A binder for this helix-turn-helix domain protein from Rhodomicrobium faces a mixed chemical problem. The site sets greasy side chains among acidic and basic ones, so covering the first risks stripping water from the second without offering them a partner.

Target sequence: MPDKSLSSETSPAEPPKRKRALPVLAKKRAPDSQPEREIFARNLRKSRIDAGLSQRELAAVTGIAQAHISELENAMHNVCIDTMVKLAQAMRKPLFQMFQP

Starting antibody Fv: VH: EVQLQQSGAELVRPGALVKLSCKASGFTSTSDHMHWVKQRPEQGLELIGWIWLVSDYAIYDPKFQDKASITADTSSNTAYLQLSSLTSEDTAVYYCAREDPYLITYWGQGTTLTVSS VL: DIKMTQSPSSMSASLGESVTITCKASRDIENSLSWYQQKPWKSPKTLIYYADNLQDGVPSRFSGSGSGQDYSLTISSLESDDTATYYCLQLLRSPLTFGSGTKLELK

Every structure and binding outcome here comes from computer prediction, not measurement. Antibody residues carry H: (heavy chain) or L: (light chain) and are numbered sequentially along each chain; unprefixed residues are the target's. Each variant is built on and compared with the working design, the best so far.

## Variant 1: CDR-H1

Q: Is mutating H:serine 31 to glycine bad news for predicted binding?

A: No, good news: predicted binding rises. H:Ser31 hydrogen-bonds to Gln89, whereas glycine only grazes it, and H:His33 now packs against Gln89. The serine's bond appears dispensable, and removing the side chain may let the loop settle better. The working design takes H:Gly31.

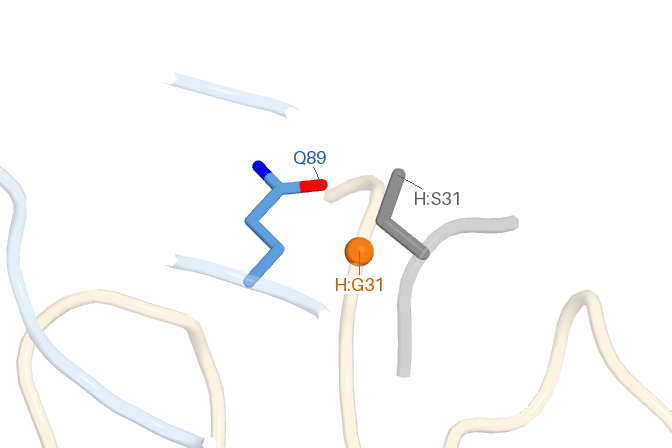
H:serine 31 to glycine beside Gln89, with old side chains gray, new ones orange and target residues blue. Throughout, dashed lines are the polar contacts of just the one model drawn; the discussion ignores those that don't recur across predictions.

## Variant 2: CDR-H2 and CDR-L3

Q: Any predicted binding penalty from H:tryptophan 52 to valine, H:serine 55 to lysine and L:leucine 96 to phenylalanine together?

A: Yes, a large one, and no reliable bound structure emerges. H:Trp52 lies against Val61, Gln89 and Ala90, while H:Ser55 and L:Leu96 merely brush Val61 and Arg92, respectively. Losing the broad ring is a plausible cause, but the three effects cannot be separated.

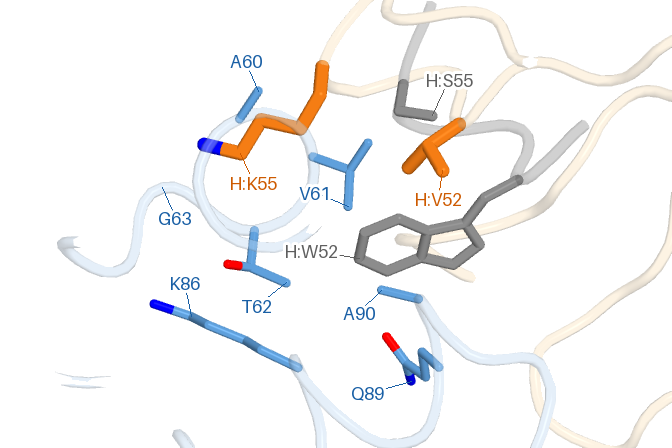
H:tryptophan 52 to valine and H:serine 55 to lysine, with Val61, Gln89 and Ala90.

## Variant 3: CDR-H1 and CDR-L2

Q: Is the variant with H:glycine 31 to lysine and L:tyrosine 50 to valine a stronger predicted binder?

A: No, it is modelled as weaker. Lysine, like glycine, hardly reaches Gln89. L:Tyr50 rests on Phe96 and Gln97, but the shorter valine holds no lasting contact. H:His33 and H:Pro101 also stop packing on Gln89, though H:His33 gains a hydrogen bond to the Ala90 backbone. Either mutation could be responsible.

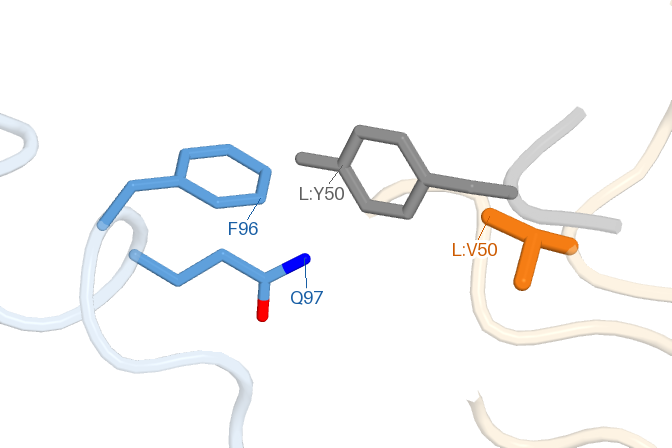
L:tyrosine 50 to valine, with Phe96 and Gln97.

## Variant 4: CDR-H2

Q: Does H:tyrosine 57 to glycine reduce predicted affinity?

A: Yes, predicted affinity falls sharply. H:Tyr57 covers Leu53, Glu57 and Val61 and hydrogen-bonds to Glu57, suiting a patch that is part greasy, part polar. With glycine, the complex cannot be placed with confidence, suggesting that this design depends on the tyrosine.

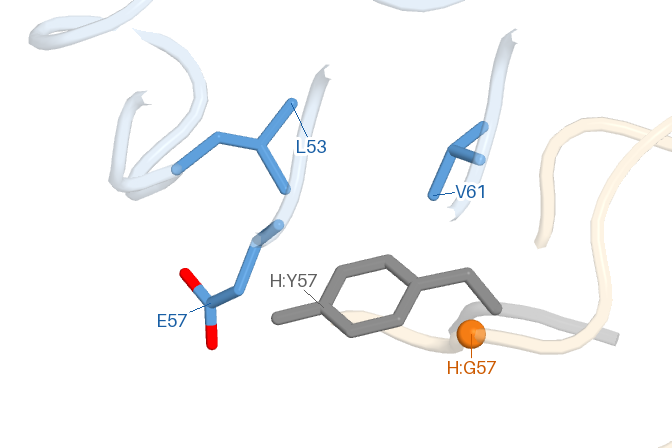
H:tyrosine 57 to glycine, laid onto the working design's pose near Leu53, Glu57 and Val61.

## Variant 5: CDR-L3

Q: Is L:serine 94 to asparagine bad news for modelled binding?

A: No, the prediction is neutral. L:Ser94 makes a backbone-to-backbone hydrogen bond with Asp50 and packs on Ala51; asparagine instead bonds to the Ala51 backbone. Elsewhere, H:Tyr57 loses its bond to Glu57 and H:Ile59 leaves Leu53. The new bond may offset these losses. The serine stays.

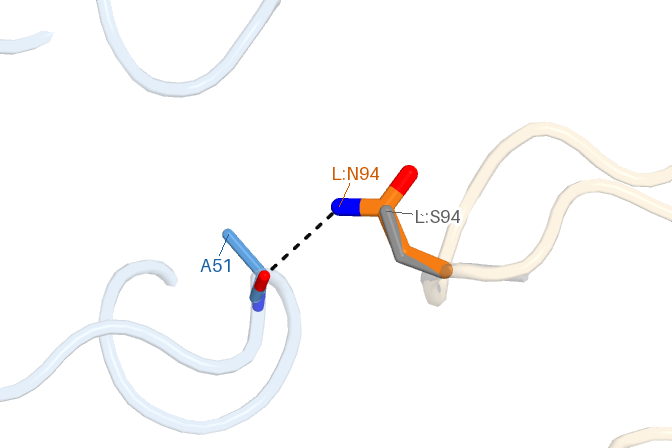
L:serine 94 to asparagine near Ala51, with the old binder laid onto the new pose.

## Variant 6: CDR-H2

Q: Any computed binding penalty from H:tyrosine 57 to asparagine?

A: Yes, a heavy one. Asparagine keeps the Val61 contact but gives up Leu53 and Glu57. H:Ile59 also slips off Leu53, and H:His33 stops packing on Gln89. In this design, a short polar group apparently cannot replace the ring's reach.

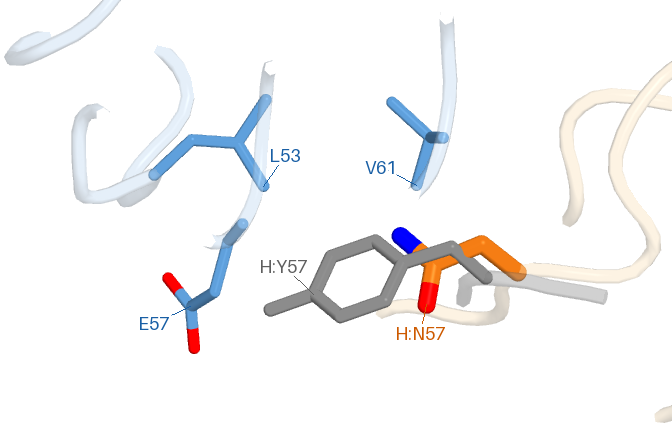
H:tyrosine 57 to asparagine, with Leu53, Glu57 and Val61.

## Variant 7: CDR-H2, CDR-H3 and CDR-L3

Q: Do H:tryptophan 52 to phenylalanine, H:leucine 103 to arginine and L:leucine 91 to lysine make a stronger predicted binder?

A: No, a weaker one. Phenylalanine retains the contacts with Val61, Gln89 and Ala90. H:Arg103 packs on Pro94 as leucine does, while L:Lys91 loses a backbone hydrogen bond to Arg92. Both new positive charges sit near Arg92, making repulsion a likely, though untested, explanation.

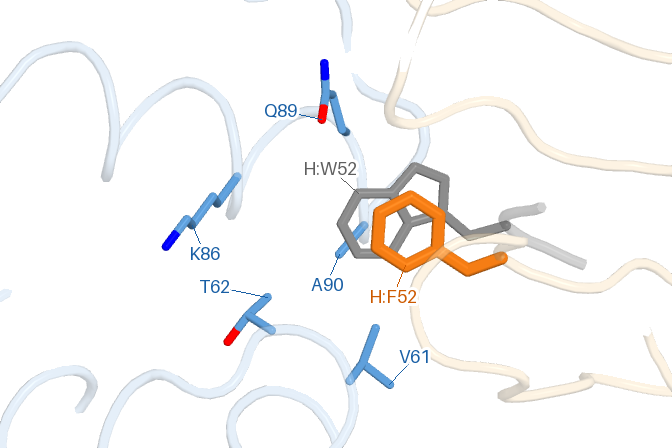
H:tryptophan 52 to phenylalanine, with Val61, Thr62, Lys86, Gln89 and Ala90.

## Variant 8: CDR-H2 and CDR-L1

Q: Do H:tryptophan 52 to phenylalanine, H:serine 55 to glycine and L:serine 32 to tyrosine reduce predicted affinity?

A: No, it seems to increase. H:Phe52 adds Thr62 and Lys86 to the tryptophan's contacts, while H:Gly55, like serine, only skims Val61. L:Ser32 has no regular partner, but tyrosine packs on Arg92 and hydrogen-bonds to its backbone.

Nearby, H:His33 shifts from Gln89 to Ala90, H:Trp50 gains Val61, and H:His35 stops packing on Arg92. The rings may fit these surfaces better, but no single mutation can take the credit. All three join the working design.

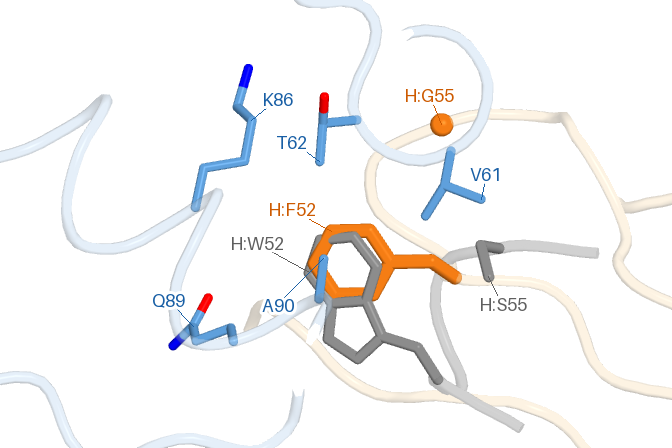
H:tryptophan 52 to phenylalanine and H:serine 55 to glycine, with Val61, Thr62, Lys86, Gln89 and Ala90.

## Variant 9: CDR-H2

Q: Is H:isoleucine 59 to threonine bad news for predicted binding?

A: Yes, predicted binding suffers badly. H:Ile59 now spans Leu53, Glu57 and Val61, whereas threonine scarcely meets Val61 alone. The smaller, more polar side chain probably leaves this greasy patch uncovered.

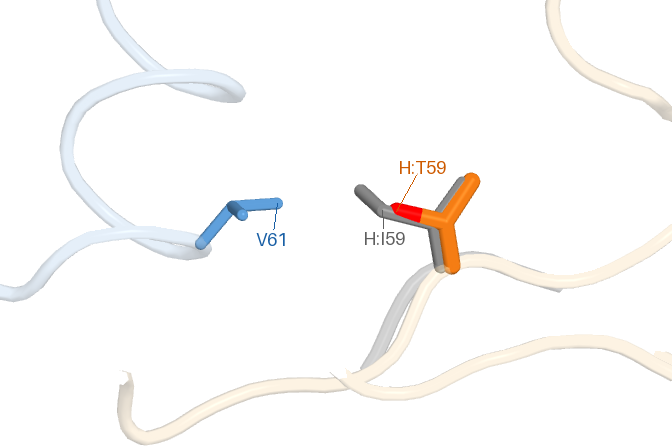
H:isoleucine 59 to threonine near Val61, with the old binder laid onto the new pose.

## Variant 10: CDR-H2

Q: Any predicted binding penalty from H:tyrosine 57 to glycine in the current working design?

A: None; the prediction shows a bonus. H:Tyr57 by now touches only Ala60 and Val61, with H:Ile59 covering its former patch. Glycine forms a backbone-to-backbone hydrogen bond with Val61, although H:Pro101 loses Gln89. Unlike in variant 4, the ring seems expendable, and its removal may let the main chain approach. H:Gly57 is carried forward.

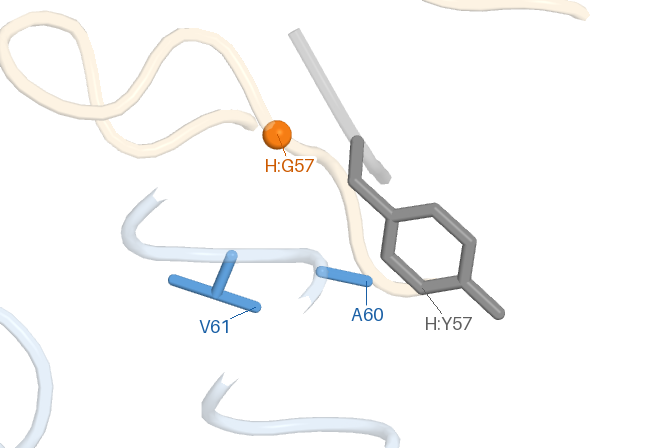
H:tyrosine 57 to glycine, with Ala60 and Val61.

## Variant 11: CDR-L3

Q: Is the variant with L:leucine 92 to phenylalanine and L:serine 94 to asparagine a stronger predicted binder?

A: Yes, it is modelled as stronger. L:Leu92 just brushes Asp50 and Ala51, whereas phenylalanine packs against Asp50. L:Asn94 keeps the serine's backbone-to-backbone bond, now with Ala51, and adds another to that backbone. Asparagine alone is neutral in variant 5, but on a different design, so the credit remains shared. Both are kept.

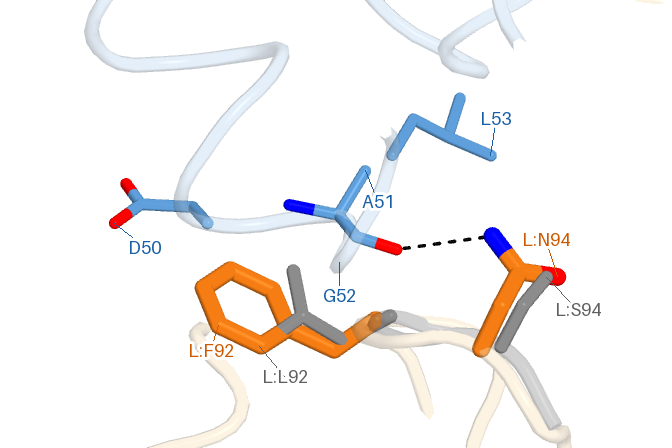
L:serine 94 to asparagine and L:leucine 92 to phenylalanine, with Asp50, Ala51, Gly52 and Leu53.

## Variant 12: CDR-H1, CDR-H2 and CDR-L1

Q: Do H:histidine 33 to valine, H:isoleucine 59 to methionine and L:tyrosine 32 to aspartate reduce computed affinity?

A: Yes, it drops steeply. Methionine preserves the isoleucine's contacts. Valine loses the histidine's packing on Ala90 and Arg92 and its bond to the Ala90 backbone, while aspartate loses the tyrosine's hold on Arg92. A new salt bridge from L:Glu30 to Lys46 and packing of L:Leu91 on Arg92 do not compensate. Removing both rings around Arg92 may be the cause.

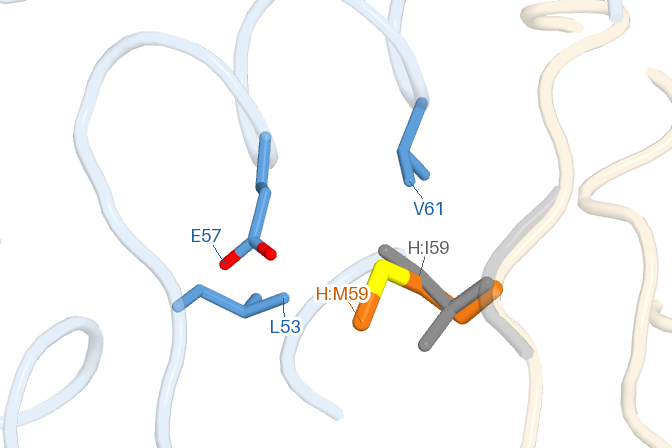
H:isoleucine 59 to methionine, with Leu53, Glu57 and Val61.

## Variant 13: CDR-H3

Q: Is H:glutamate 99 to glutamine bad news for predicted binding?

A: No, the prediction is essentially unchanged. A salt bridge and packing with Arg92 become a hydrogen bond. H:Leu103 leaves Arg92, but L:Leu91 packs on it and H:Pro101 regains Gln89. A neutral polar partner seems sufficient. The glutamate stays.

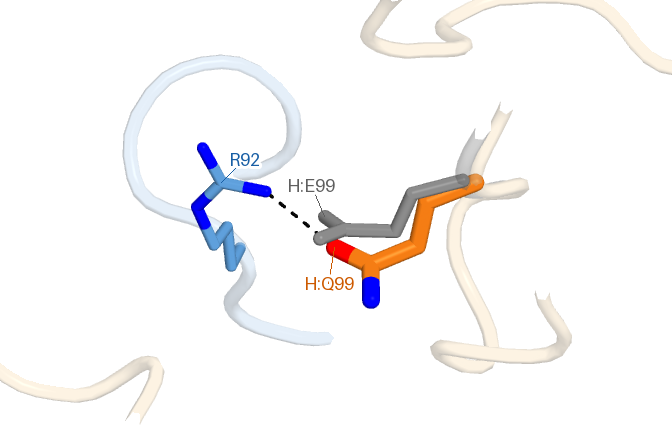
H:glutamate 99 to glutamine, with Arg92.

## Variant 14: CDR-H1

Q: Any modelled binding penalty from H:threonine 30 to glutamate?

A: None, and no bonus either. Both side chains only graze Gln89, so the added charge probably stays in water at the interface's edge. The threonine remains.

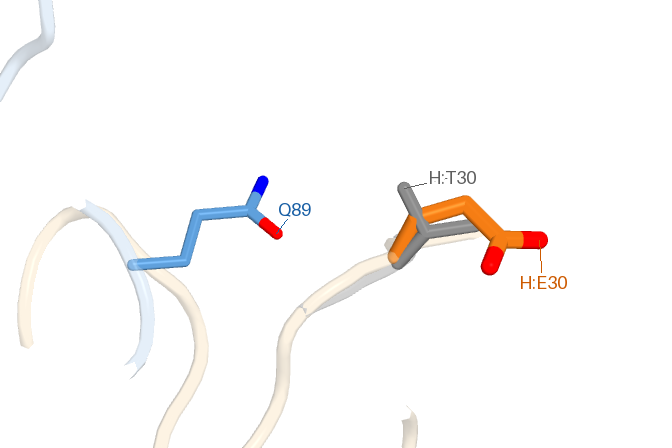
H:threonine 30 to glutamate, with Gln89.

## Variant 15: CDR-H2

Q: Is the H:valine 54 to leucine variant a stronger predicted binder?

A: No, it comes out equivalent. Valine packs on Lys86, while leucine lightly touches Lys86 and Gln89. That packing apparently contributes little. The valine is retained.

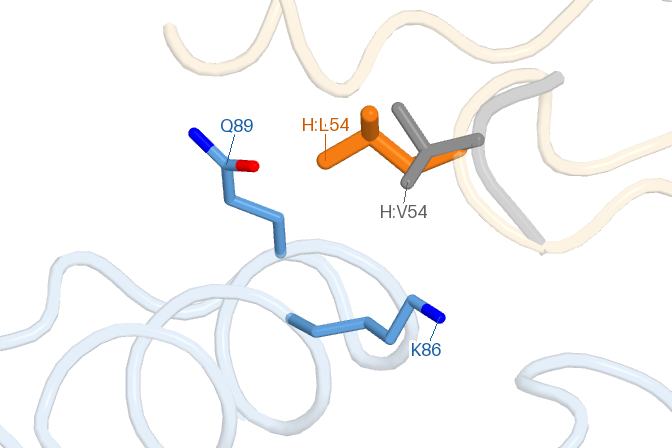
H:valine 54 to leucine, with Lys86 and Gln89.

## Variant 16: CDR-L1

Q: Does L:tyrosine 32 to glutamine reduce predicted affinity?

A: No, it seems steady. Glutamine trades the tyrosine's packing and hydrogen bond at Arg92 for a hydrogen bond to Lys93. L:Glu30 gains a salt bridge to Lys46, and H:Pro101 packs on Gln89. These contacts may make up for the ring. The tyrosine stays.

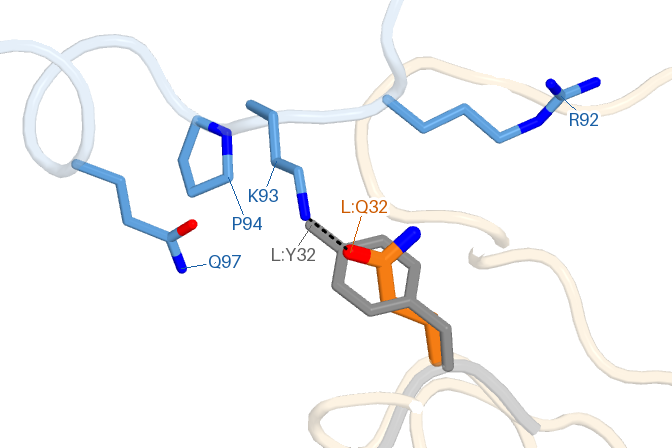
L:tyrosine 32 to glutamine, with Arg92, Lys93, Pro94 and Gln97.

## Variant 17: CDR-L3

Q: Is L:leucine 91 to aspartate bad news for predicted binding?

A: Yes, predicted binding suffers. Leucine hardly contacts Arg92; aspartate packs on it without forming a salt bridge, and H:Glu99 loses its own packing there. Burying an unpaired charge may cost more than the contact returns.

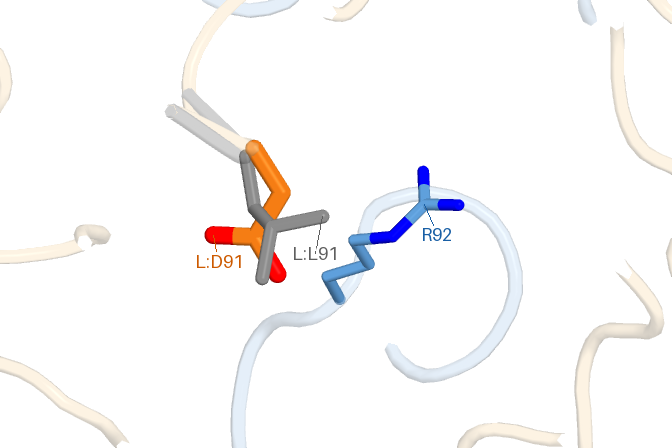
L:leucine 91 to aspartate near Arg92, with the old binder laid onto the new pose.

## What the target wants

The best design is variant 11, predicted with a confident interface to bind far better than the start. It carries H:Gly31, H:Phe52, H:Gly55, H:Gly57, L:Tyr32, L:Phe92 and L:Asn94.

Final sequence: VH: EVQLQQSGAELVRPGALVKLSCKASGFTSTGDHMHWVKQRPEQGLELIGWIFLVGDGAIYDPKFQDKASITADTSSNTAYLQLSSLTSEDTAVYYCAREDPYLITYWGQGTTLTVSS VL: DIKMTQSPSSMSASLGESVTITCKASRDIENYLSWYQQKPWKSPKTLIYYADNLQDGVPSRFSGSGSGQDYSLTISSLESDDTATYYCLQLFRNPLTFGSGTKLELK

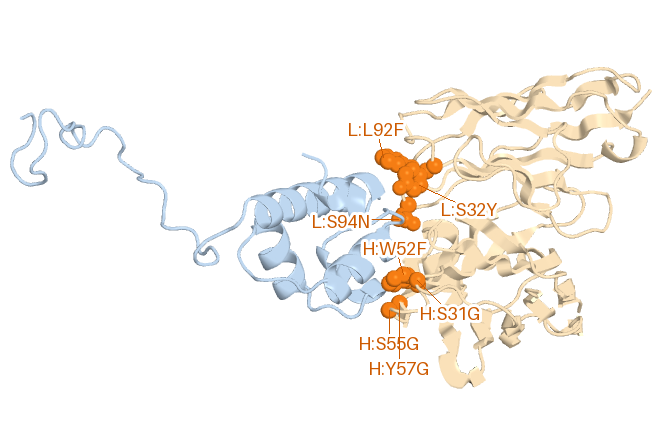
The final complex, with the target pale blue, the binder pale orange and side chains that differ from the start as orange spheres.

The predictions favor hydrophobic cover around Val61: an aromatic ring at H:52 reaching toward Ala90, and a sizeable nonpolar side chain at H:59 over Leu53. H:57 needs its tyrosine while that ring covers Leu53 and Glu57, but does better as glycine once H:Ile59 takes over.

Around Arg92, they favor H:His33, which also bonds to the Ala90 backbone, with glutamate or glutamine at H:99 and tyrosine or glutamine at L:32. At Asp50 and Ala51, they favor L:Phe92 packing together with L:Asn94 bonding to the backbone. At the edge, H:31 does well as glycine, and H:30 and H:54 tolerate the changes tried.

They disfavor threonine at H:59, aspartate at L:91, and combinations that add positive charge beside Arg92 or strip rings from H:52, H:33 or L:50.